# Reading a nanobody interface, mutation by mutation

Our starting design is a nanobody modelled against a GNAT family protein from Flavobacterium, possibly just one domain of it.

Target sequence: YQGKGITSKLVSETLDFCFNTLKMNKVFICTSKINKASQQIALKHHFKQEGILRDEFKGGDGTLEDVVYFGLLKSEYYTHER

Starting nanobody: QVQLVESGGGLVQAGGSLRLSCAASGSTSGILLIGWYRQAPGKQRELVAVIINGVKPVYADSVEGRSTISSDNAKNTVYLQLSSLKPEDTAVYYCNAQPFIGGRINLDYGYWGQGTQVTVSS

The predicted pose of the binder on its target:
Amino acid sequence: YQGKGITSKLVSETLDFCFNTLKMNKVFICTSKINKASQQIALKHHFKQEGILRDEFKGGDGTLEDVVYFGLLKSEYYTHER
Amino acid sequence: QVQLVESGGGLVQAGGSLRLSCAASGSTSGILLIGWYRQAPGKQRELVAVIINGVKPVYADSVEGRSTISSDNAKNTVYLQLSSLKPEDTAVYYCNAQPFIGGRINLDYGYWGQGTQVTVSS
Repeated sequence: YQGKGITSKLVSETLDFCFNTLKMNKVFICTSKINKASQQIALKHHFKQEGILRDEFKGGDGTLEDVVYFGLLKSEYYTHER
Repeated sequence: QVQLVESGGGLVQAGGSLRLSCAASGSTSGILLIGWYRQAPGKQRELVAVIINGVKPVYADSVEGRSTISSDNAKNTVYLQLSSLKPEDTAVYYCNAQPFIGGRINLDYGYWGQGTQVTVSS
């Protein structure tokens, strides 16, 4: 069973916490290559795609899935925080 | 490796209150986000409230001002207090926990409980 819980609002609040409270230098979002909706959430928040890891995760139907990794640097986050 | 057990659901009249509990067990140290989603019949599952790192709550607009999420780290339990309940709050409420390992948020994966029914009568 795959979680559907993270919305754009939750991603925004989590990024604020990670960068401003936890003082992290980089945050990743990862999601299945076939999950275009989740990929759009990452792009909306200005993440850059950094790679696709083949057969990285076993999906709900038992098949292996490619996972797309998106990264966001602290400097990039503050550039887009308007 | 994380198990989530919800409790506290039930039947309540409109205007009433309930407190939902989510007890977490297993390898809980890697969990950054834990909270509540709900699914009414024929609708998509939707966010209700999440607590970030045990300290920062995030609420859906539909429950803001009528809900409080909190955590008891000693008991590995997260609570959702719902008040001023409306018939449209009727749903199965699910606890969800999201791992945050190596600075990664995985949008496709998380741990889910089996759900607790909340029914609000008019």

Numbering runs sequentially along each chain, without antibody conventions. Every structure and outcome we discuss is computed, and none is measured.

The nanobody sits on two surfaces. Its CDR2 lies along a target helix, with Val50, Ile52, Val55 and Val58 covering the target's stretch from Lys9 to Phe17, and Lys56 forming salt bridges to target Glu13 and Asp16. Its CDR3 runs beside a target strand, where Gly103, Ile105 and Leu107 hydrogen-bond, backbone to backbone, with target Phe28 and Cys30.

## 1. Ile52Arg + Gln98Val

If we make Ile52Arg + Gln98Val, the nanobody is predicted to bind far worse. Ile52 rests against target Glu13 and Phe17, while Gln98 has no regular partner. The variant has no reliable placement, so we cannot read new contacts. A long, charged arginine may fit poorly at 52, but we cannot separate the two mutations.

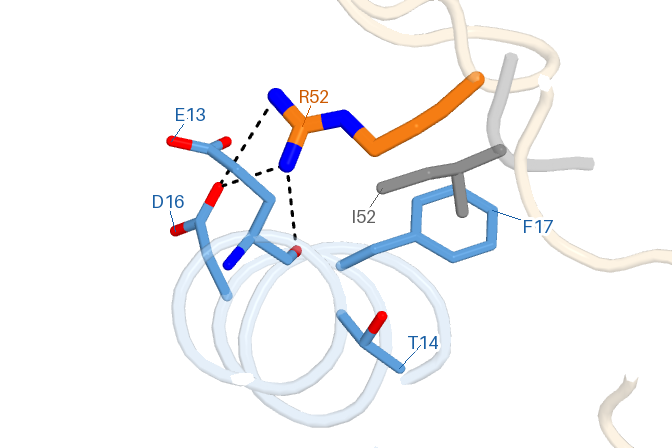
Ile52Arg near target Glu13, Thr14, Asp16 and Phe17, with the old side chain gray, the new one orange and target residues blue. Throughout, dashed lines are the polar contacts of just the one model drawn; the text counts only contacts that most of the models share.

## 2. Ile105Arg

Predicted affinity for the Ile105Arg variant falls sharply. Ile105 supplies backbone hydrogen bonds to target Phe28 and Cys30, and with arginine the complex becomes uncertain. Arginine has the same backbone groups, so the likely trouble is its bulk and charge in largely nonpolar surroundings.

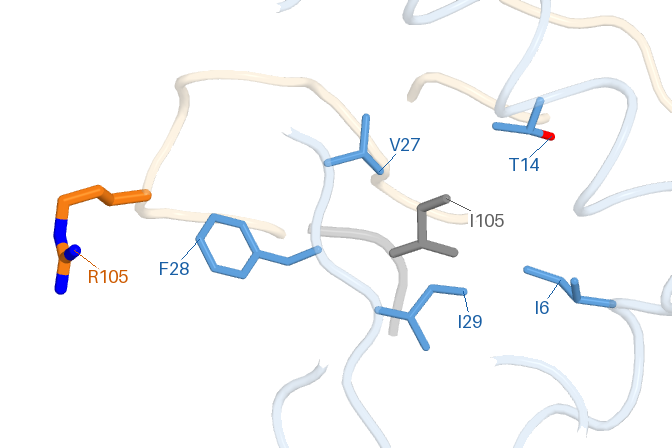
Ile105Arg, laid onto the earlier pose, with target Ile6, Thr14, Val27, Phe28 and Ile29.

## 3. Ile52Ala

What Ile52Ala does, basically, is cut predicted binding severely. Alanine no longer reaches target Glu13 or Phe17. Nearby, the binder's Asn53 leaves Phe17 and Lys56 loses its salt bridges. Ile52 thus seems to steady its CDR2 neighbours as well as covering the helix.

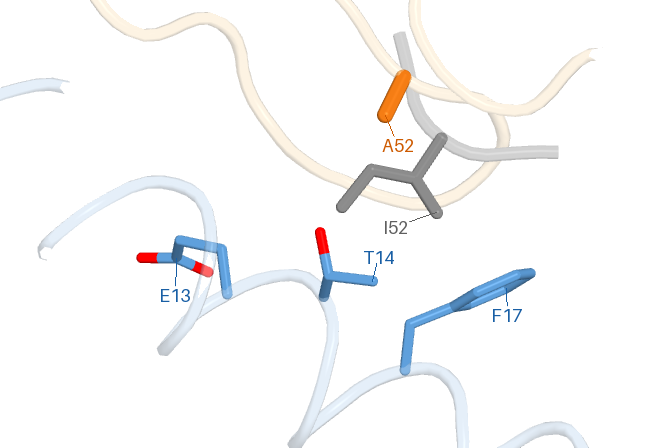
Ile52Ala beside target Glu13, Thr14 and Phe17.

## 4. Val58Lys + Arg104Phe

The Val58Lys + Arg104Phe pair greatly reduces predicted affinity. Val58 lies against target Lys9, Leu10 and Glu13, and Arg104 against target Phe28 and Tyr69. The variant finds no convincing position on the target. Lysine might be repelled by Lys9, though either mutation could be responsible.

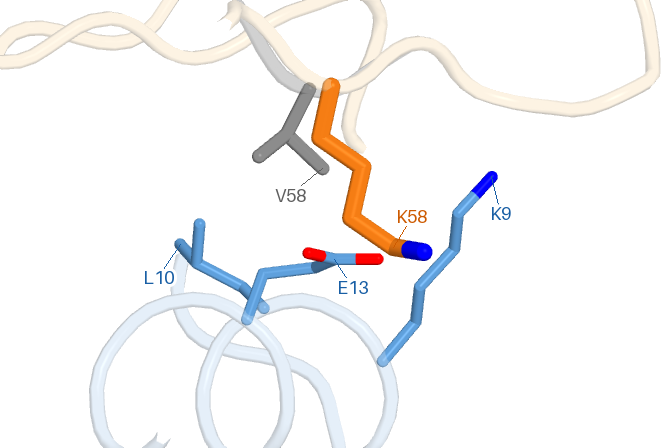
Val58Lys, laid onto the earlier pose, with target Lys9, Leu10 and Glu13.

## 5. Arg104Trp

For Arg104Trp, the prediction is weaker binding than the running best, which is still our starting design. Tryptophan touches target Phe28 and Tyr69 just as arginine does, and the binder's Tyr109 even gains a hydrogen bond to target Glu65. The contacts do not explain the loss.

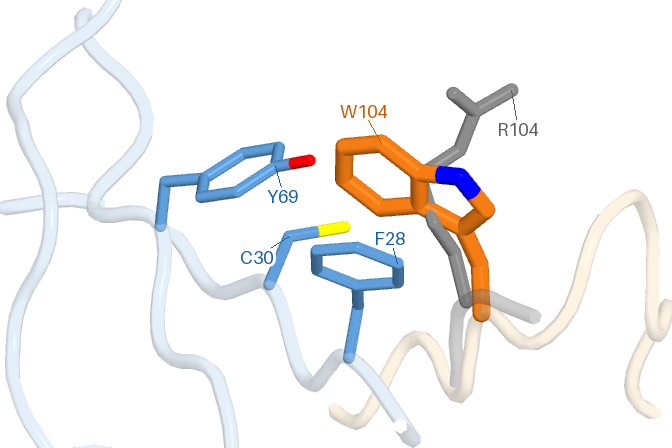
Arg104Trp with target Phe28, Cys30 and Tyr69.

## 6. Leu33Tyr + Lys56Arg

If we introduce Leu33Tyr + Lys56Arg, we see tighter predicted binding. In CDR1, Leu33 only grazes target Leu10 and Thr14, whereas the larger tyrosine settles against Leu10. Arg56 keeps lysine's salt bridges to target Glu13 and Asp16 and its contact with Phe17. Better filling or arginine's broader charged group could help, but neither is isolated. We carry both forward.

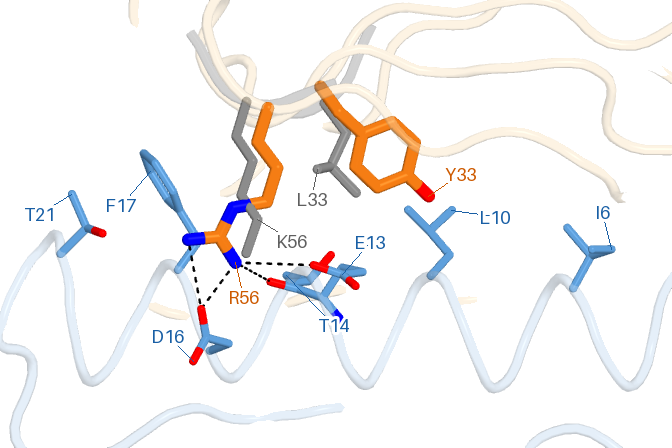
Leu33Tyr + Lys56Arg with target Ile6, Leu10, Glu13, Thr14, Asp16, Phe17 and Thr21.

## 7. Ile52Ala

If Ile52Ala is made on this new running best, we again expect far worse binding. Position 52 loses hold of target Glu13 and Phe17, and the nanobody shifts. Its Asn53 and Arg56 leave Phe17, and Arg56 gives up its bridge to target Asp16. Tyr33 and Arg56 apparently cannot make up for the missing isoleucine.

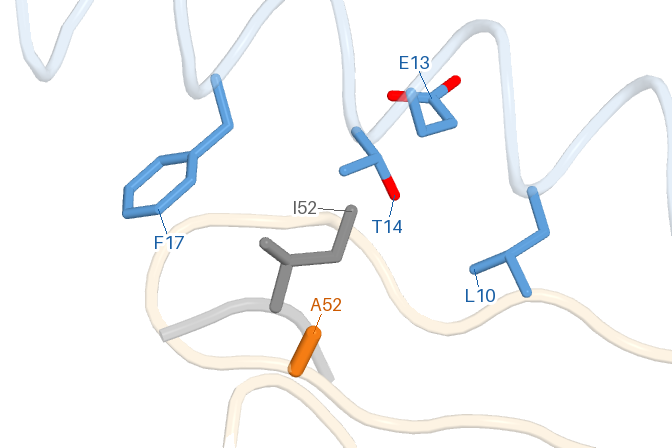
Ile52Ala with target Leu10, Glu13, Thr14 and Phe17.

## 8. Val50Phe

Predicted affinity for the Val50Phe variant goes down. Valine touches target Leu10, and phenylalanine extends to Glu13 too, but the binder's Arg56 comes off target Phe17. The ring may crowd CDR2's seat on the helix, so added contact need not mean a better fit.

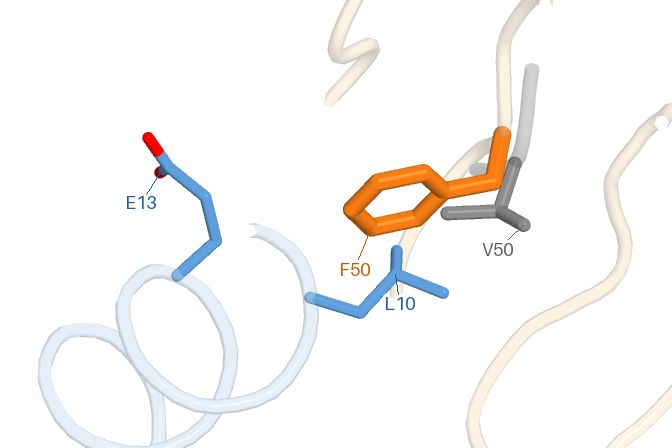
Val50Phe beside target Leu10 and Glu13.

## 9. Ile52Asn

What Ile52Asn does is weaken predicted binding drastically. Asparagine is near isoleucine in size but polar, and it keeps no lasting contact with the target. The binder's Val55 and Arg56 also lose target Phe17. Together with alanine, this suggests that position 52 needs both bulk and hydrophobic character.

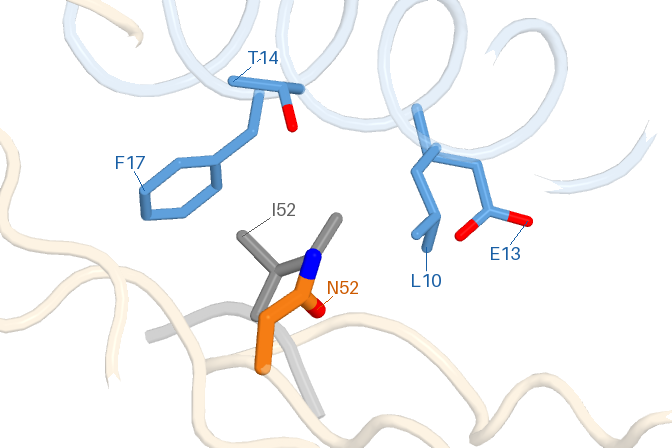
Ile52Asn with target Leu10, Glu13, Thr14 and Phe17.

## 10. Phe100Met

The Phe100Met substitution enhances predicted affinity. Both side chains sit against target Cys18 and Met24, so the contacts alone give no reason. Perhaps flexible methionine fits this nonpolar patch more comfortably than a rigid ring. Met100 joins the running best.

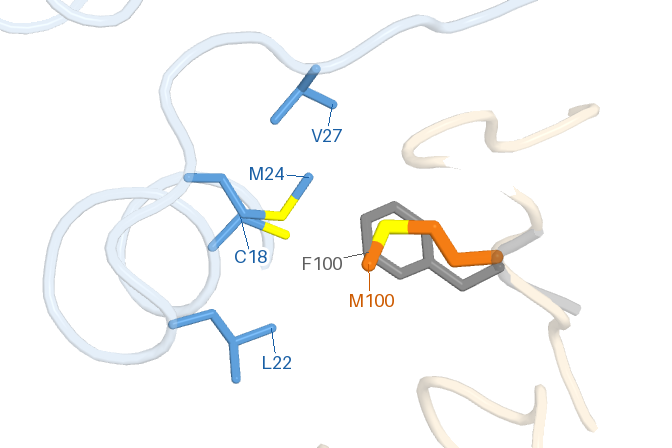
Phe100Met with target Cys18, Leu22, Met24 and Val27.

## 11. Arg104Ser

With Arg104Ser, computed binding is weaker than in the running best. Arginine here lies across target Phe28, Cys30 and Tyr69, which little serine scarcely reaches. Since bulky tryptophan also falls short, size is not the whole story; a long, flexible chain may suit this surface.

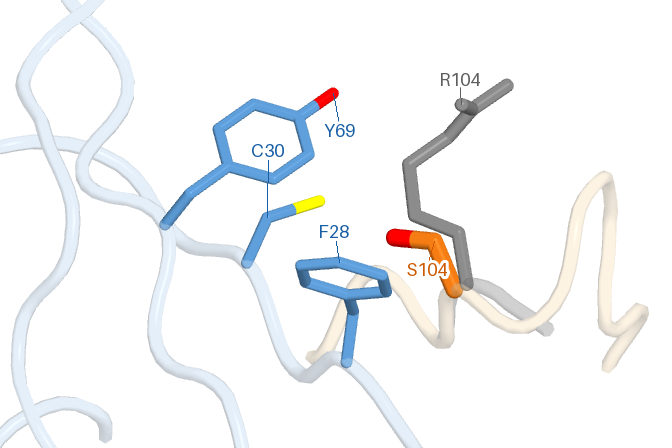
Arg104Ser with target Phe28, Cys30 and Tyr69.

## 12. Val55Ile + Arg56Gly

If we introduce Val55Ile + Arg56Gly, we see much looser predicted binding. Both original residues touch target Phe17, and Arg56 also bridges to target Glu13 and Asp16 and hydrogen-bonds to Thr21. We get no trustworthy complex for the variant. Glycine cannot make those side-chain interactions, which makes it the likelier cause, though isoleucine is untested alone.

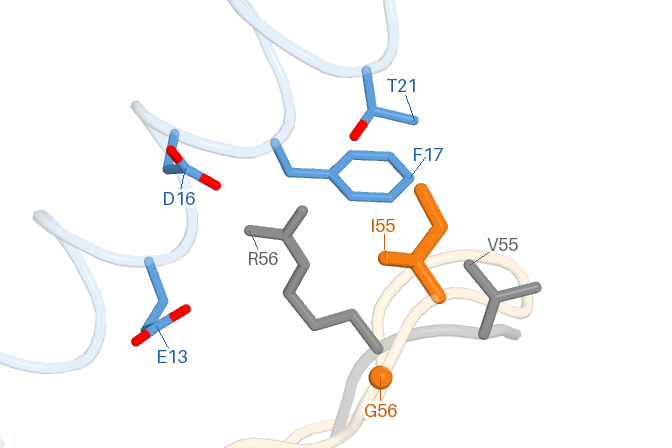
Val55Ile + Arg56Gly, laid onto the earlier pose, with target Glu13, Asp16, Phe17 and Thr21.

## 13. Asp108Glu

If Asp108Glu is made, the nanobody is expected to bind better. Aspartate hydrogen-bonds to target Thr31, Asn35 and the backbone of Ser32. Glutamate, one carbon longer, trades Asn35 for target Tyr1 and also leans on target Phe57, while remaining near the like charge of target Glu65.

Elsewhere, the binder's Leu107 moves from target Ser38 to Ile6 and Thr31, and framework Tyr37 gains a hydrogen bond to the backbone of target Gly5. The benefit may come from this wider resettling as well as the longer reach. We keep Glu108.

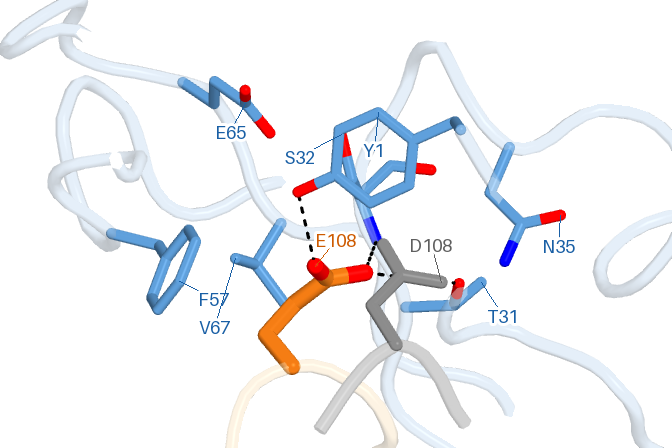
Asp108Glu with target Tyr1, Thr31, Ser32, Asn35, Phe57, Glu65 and Val67.

## 14. Ile105Met + Glu108Tyr

Predicted affinity for the Ile105Met + Glu108Tyr variant drops. Methionine preserves the strand pairing and adds contact with target Thr14 and Ile29. Tyrosine touches only target Thr31, giving up glutamate's hydrogen bonds, and the binder's Asn106 and Leu107 lose some packing. The changes around 108 look more costly, but the two effects are entangled.

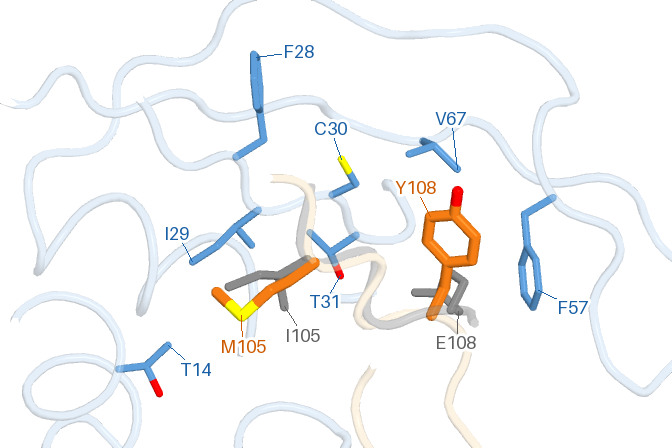
Ile105Met + Glu108Tyr with target Thr14, Phe28, Ile29, Cys30, Thr31, Phe57 and Val67.

## 15. Tyr59Asn + Glu108Lys

What Tyr59Asn + Glu108Lys does is reduce predicted binding. Position 59 keeps its backbone hydrogen bond to target Lys9. Lysine at 108 might seem a natural partner for target Glu65, yet it forms no salt bridge and retains only the contact with target Phe57. Glutamate's lost hydrogen bonds may matter, though Asn59 could contribute.

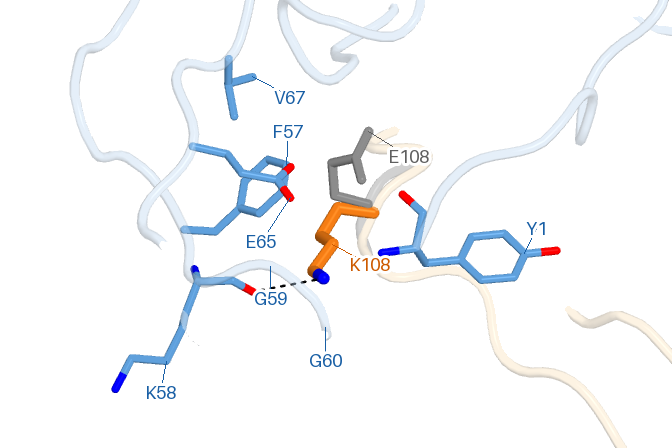
Glu108Lys with target Tyr1, Phe57, Lys58, Gly59, Gly60, Glu65 and Val67.

## 16. Leu107Val + Glu108Gly

The Leu107Val + Glu108Gly pair is about neutral for predicted affinity. Glycine gives up glutamate's contacts, but also removes the negative charge near target Glu65. Val107 keeps target Ile6 and the Cys30 pairing, and adds a backbone hydrogen bond to Thr31. The binder's Tyr109 picks up target Glu65 and Val67.

These changes may offset one another, so glutamate is apparently replaceable in the right setting. The running best keeps Leu107 and Glu108.

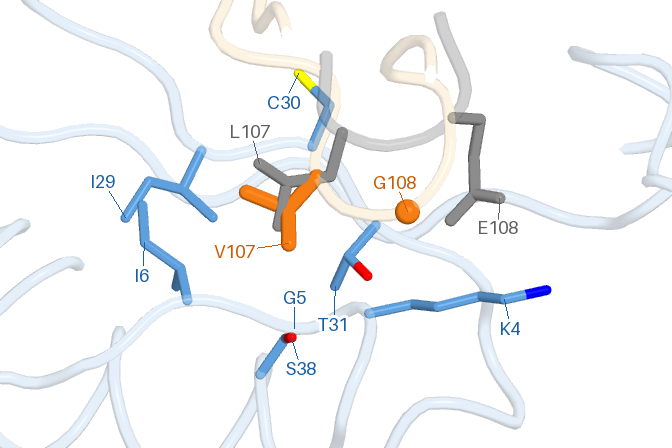
Leu107Val + Glu108Gly with target Lys4, Gly5, Ile6, Ile29, Cys30, Thr31 and Ser38.

## 17. Arg56Lys + Glu108Asp

For Arg56Lys + Glu108Asp, which restores two starting residues, predicted binding is weaker than in the running best. Lysine still bridges to target Glu13 and Asp16. Aspartate returns to target Asn35 and loses Tyr1 and Phe57, while the contacts that the binder's Tyr37 and Leu107 gained with glutamate disappear. This mirrors variant 13, although lysine's share remains unknown.

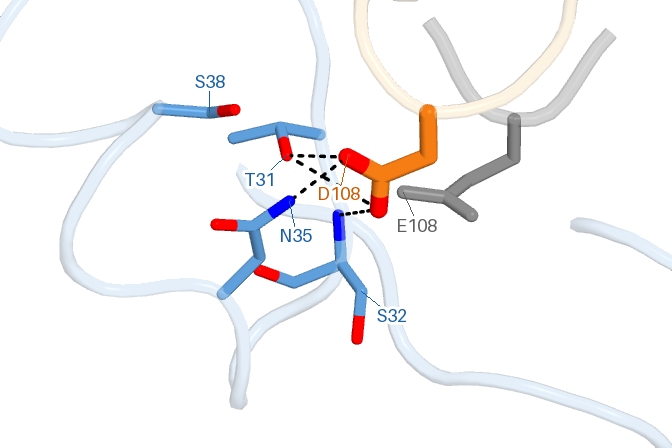
Glu108Asp, with the old binder laid onto the new pose, near target Thr31, Ser32, Asn35 and Ser38.

## What this target wants

The best design overall carries Leu33Tyr + Lys56Arg + Phe100Met + Asp108Glu. It is predicted to bind far better than the start, with a confidently modelled interface.

Final nanobody: QVQLVESGGGLVQAGGSLRLSCAASGSTSGILYIGWYRQAPGKQRELVAVIINGVRPVYADSVEGRSTISSDNAKNTVYLQLSSLKPEDTAVYYCNAQPMIGGRINLEYGYWGQGTQVTVSS

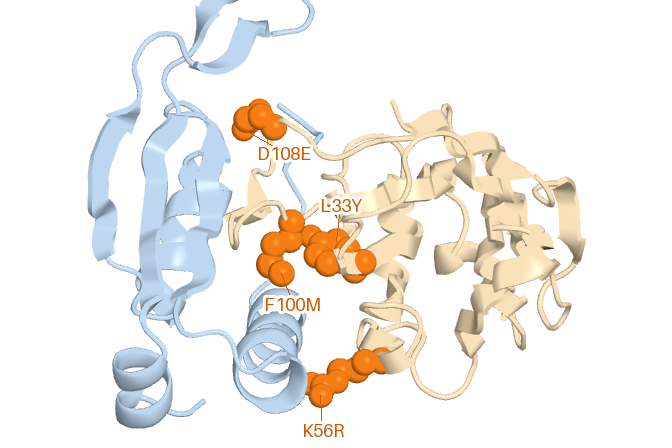
The final complex, with the target pale blue, the binder pale orange and side chains that differ from the start as orange spheres.

Along the target helix, the predictions favor a substantial hydrophobic side chain at binder position 52, where isoleucine covers target Glu13 and Phe17. They also favor compact valine at 50, and a long positive side chain at 56 facing target Glu13 and Asp16. Tyr33, against target Leu10, and Arg56 are favored as a pair.

In CDR3, they favor flexible, nonpolar methionine at 100, arginine lying across target Phe28 from 104, and isoleucine at 105 within the backbone pairing to target Phe28 and Cys30. At 108, glutamate is preferred to aspartate near target Thr31 and Ser32, though glycine does about as well alongside Val107.

What they disfavor is a small or polar residue at 52, a bulky ring at 50, tryptophan or serine at 104, and arginine at 105. Lysine at 58, glycine at 56, and tyrosine or lysine at 108 also call for caution, though each appears only alongside another mutation.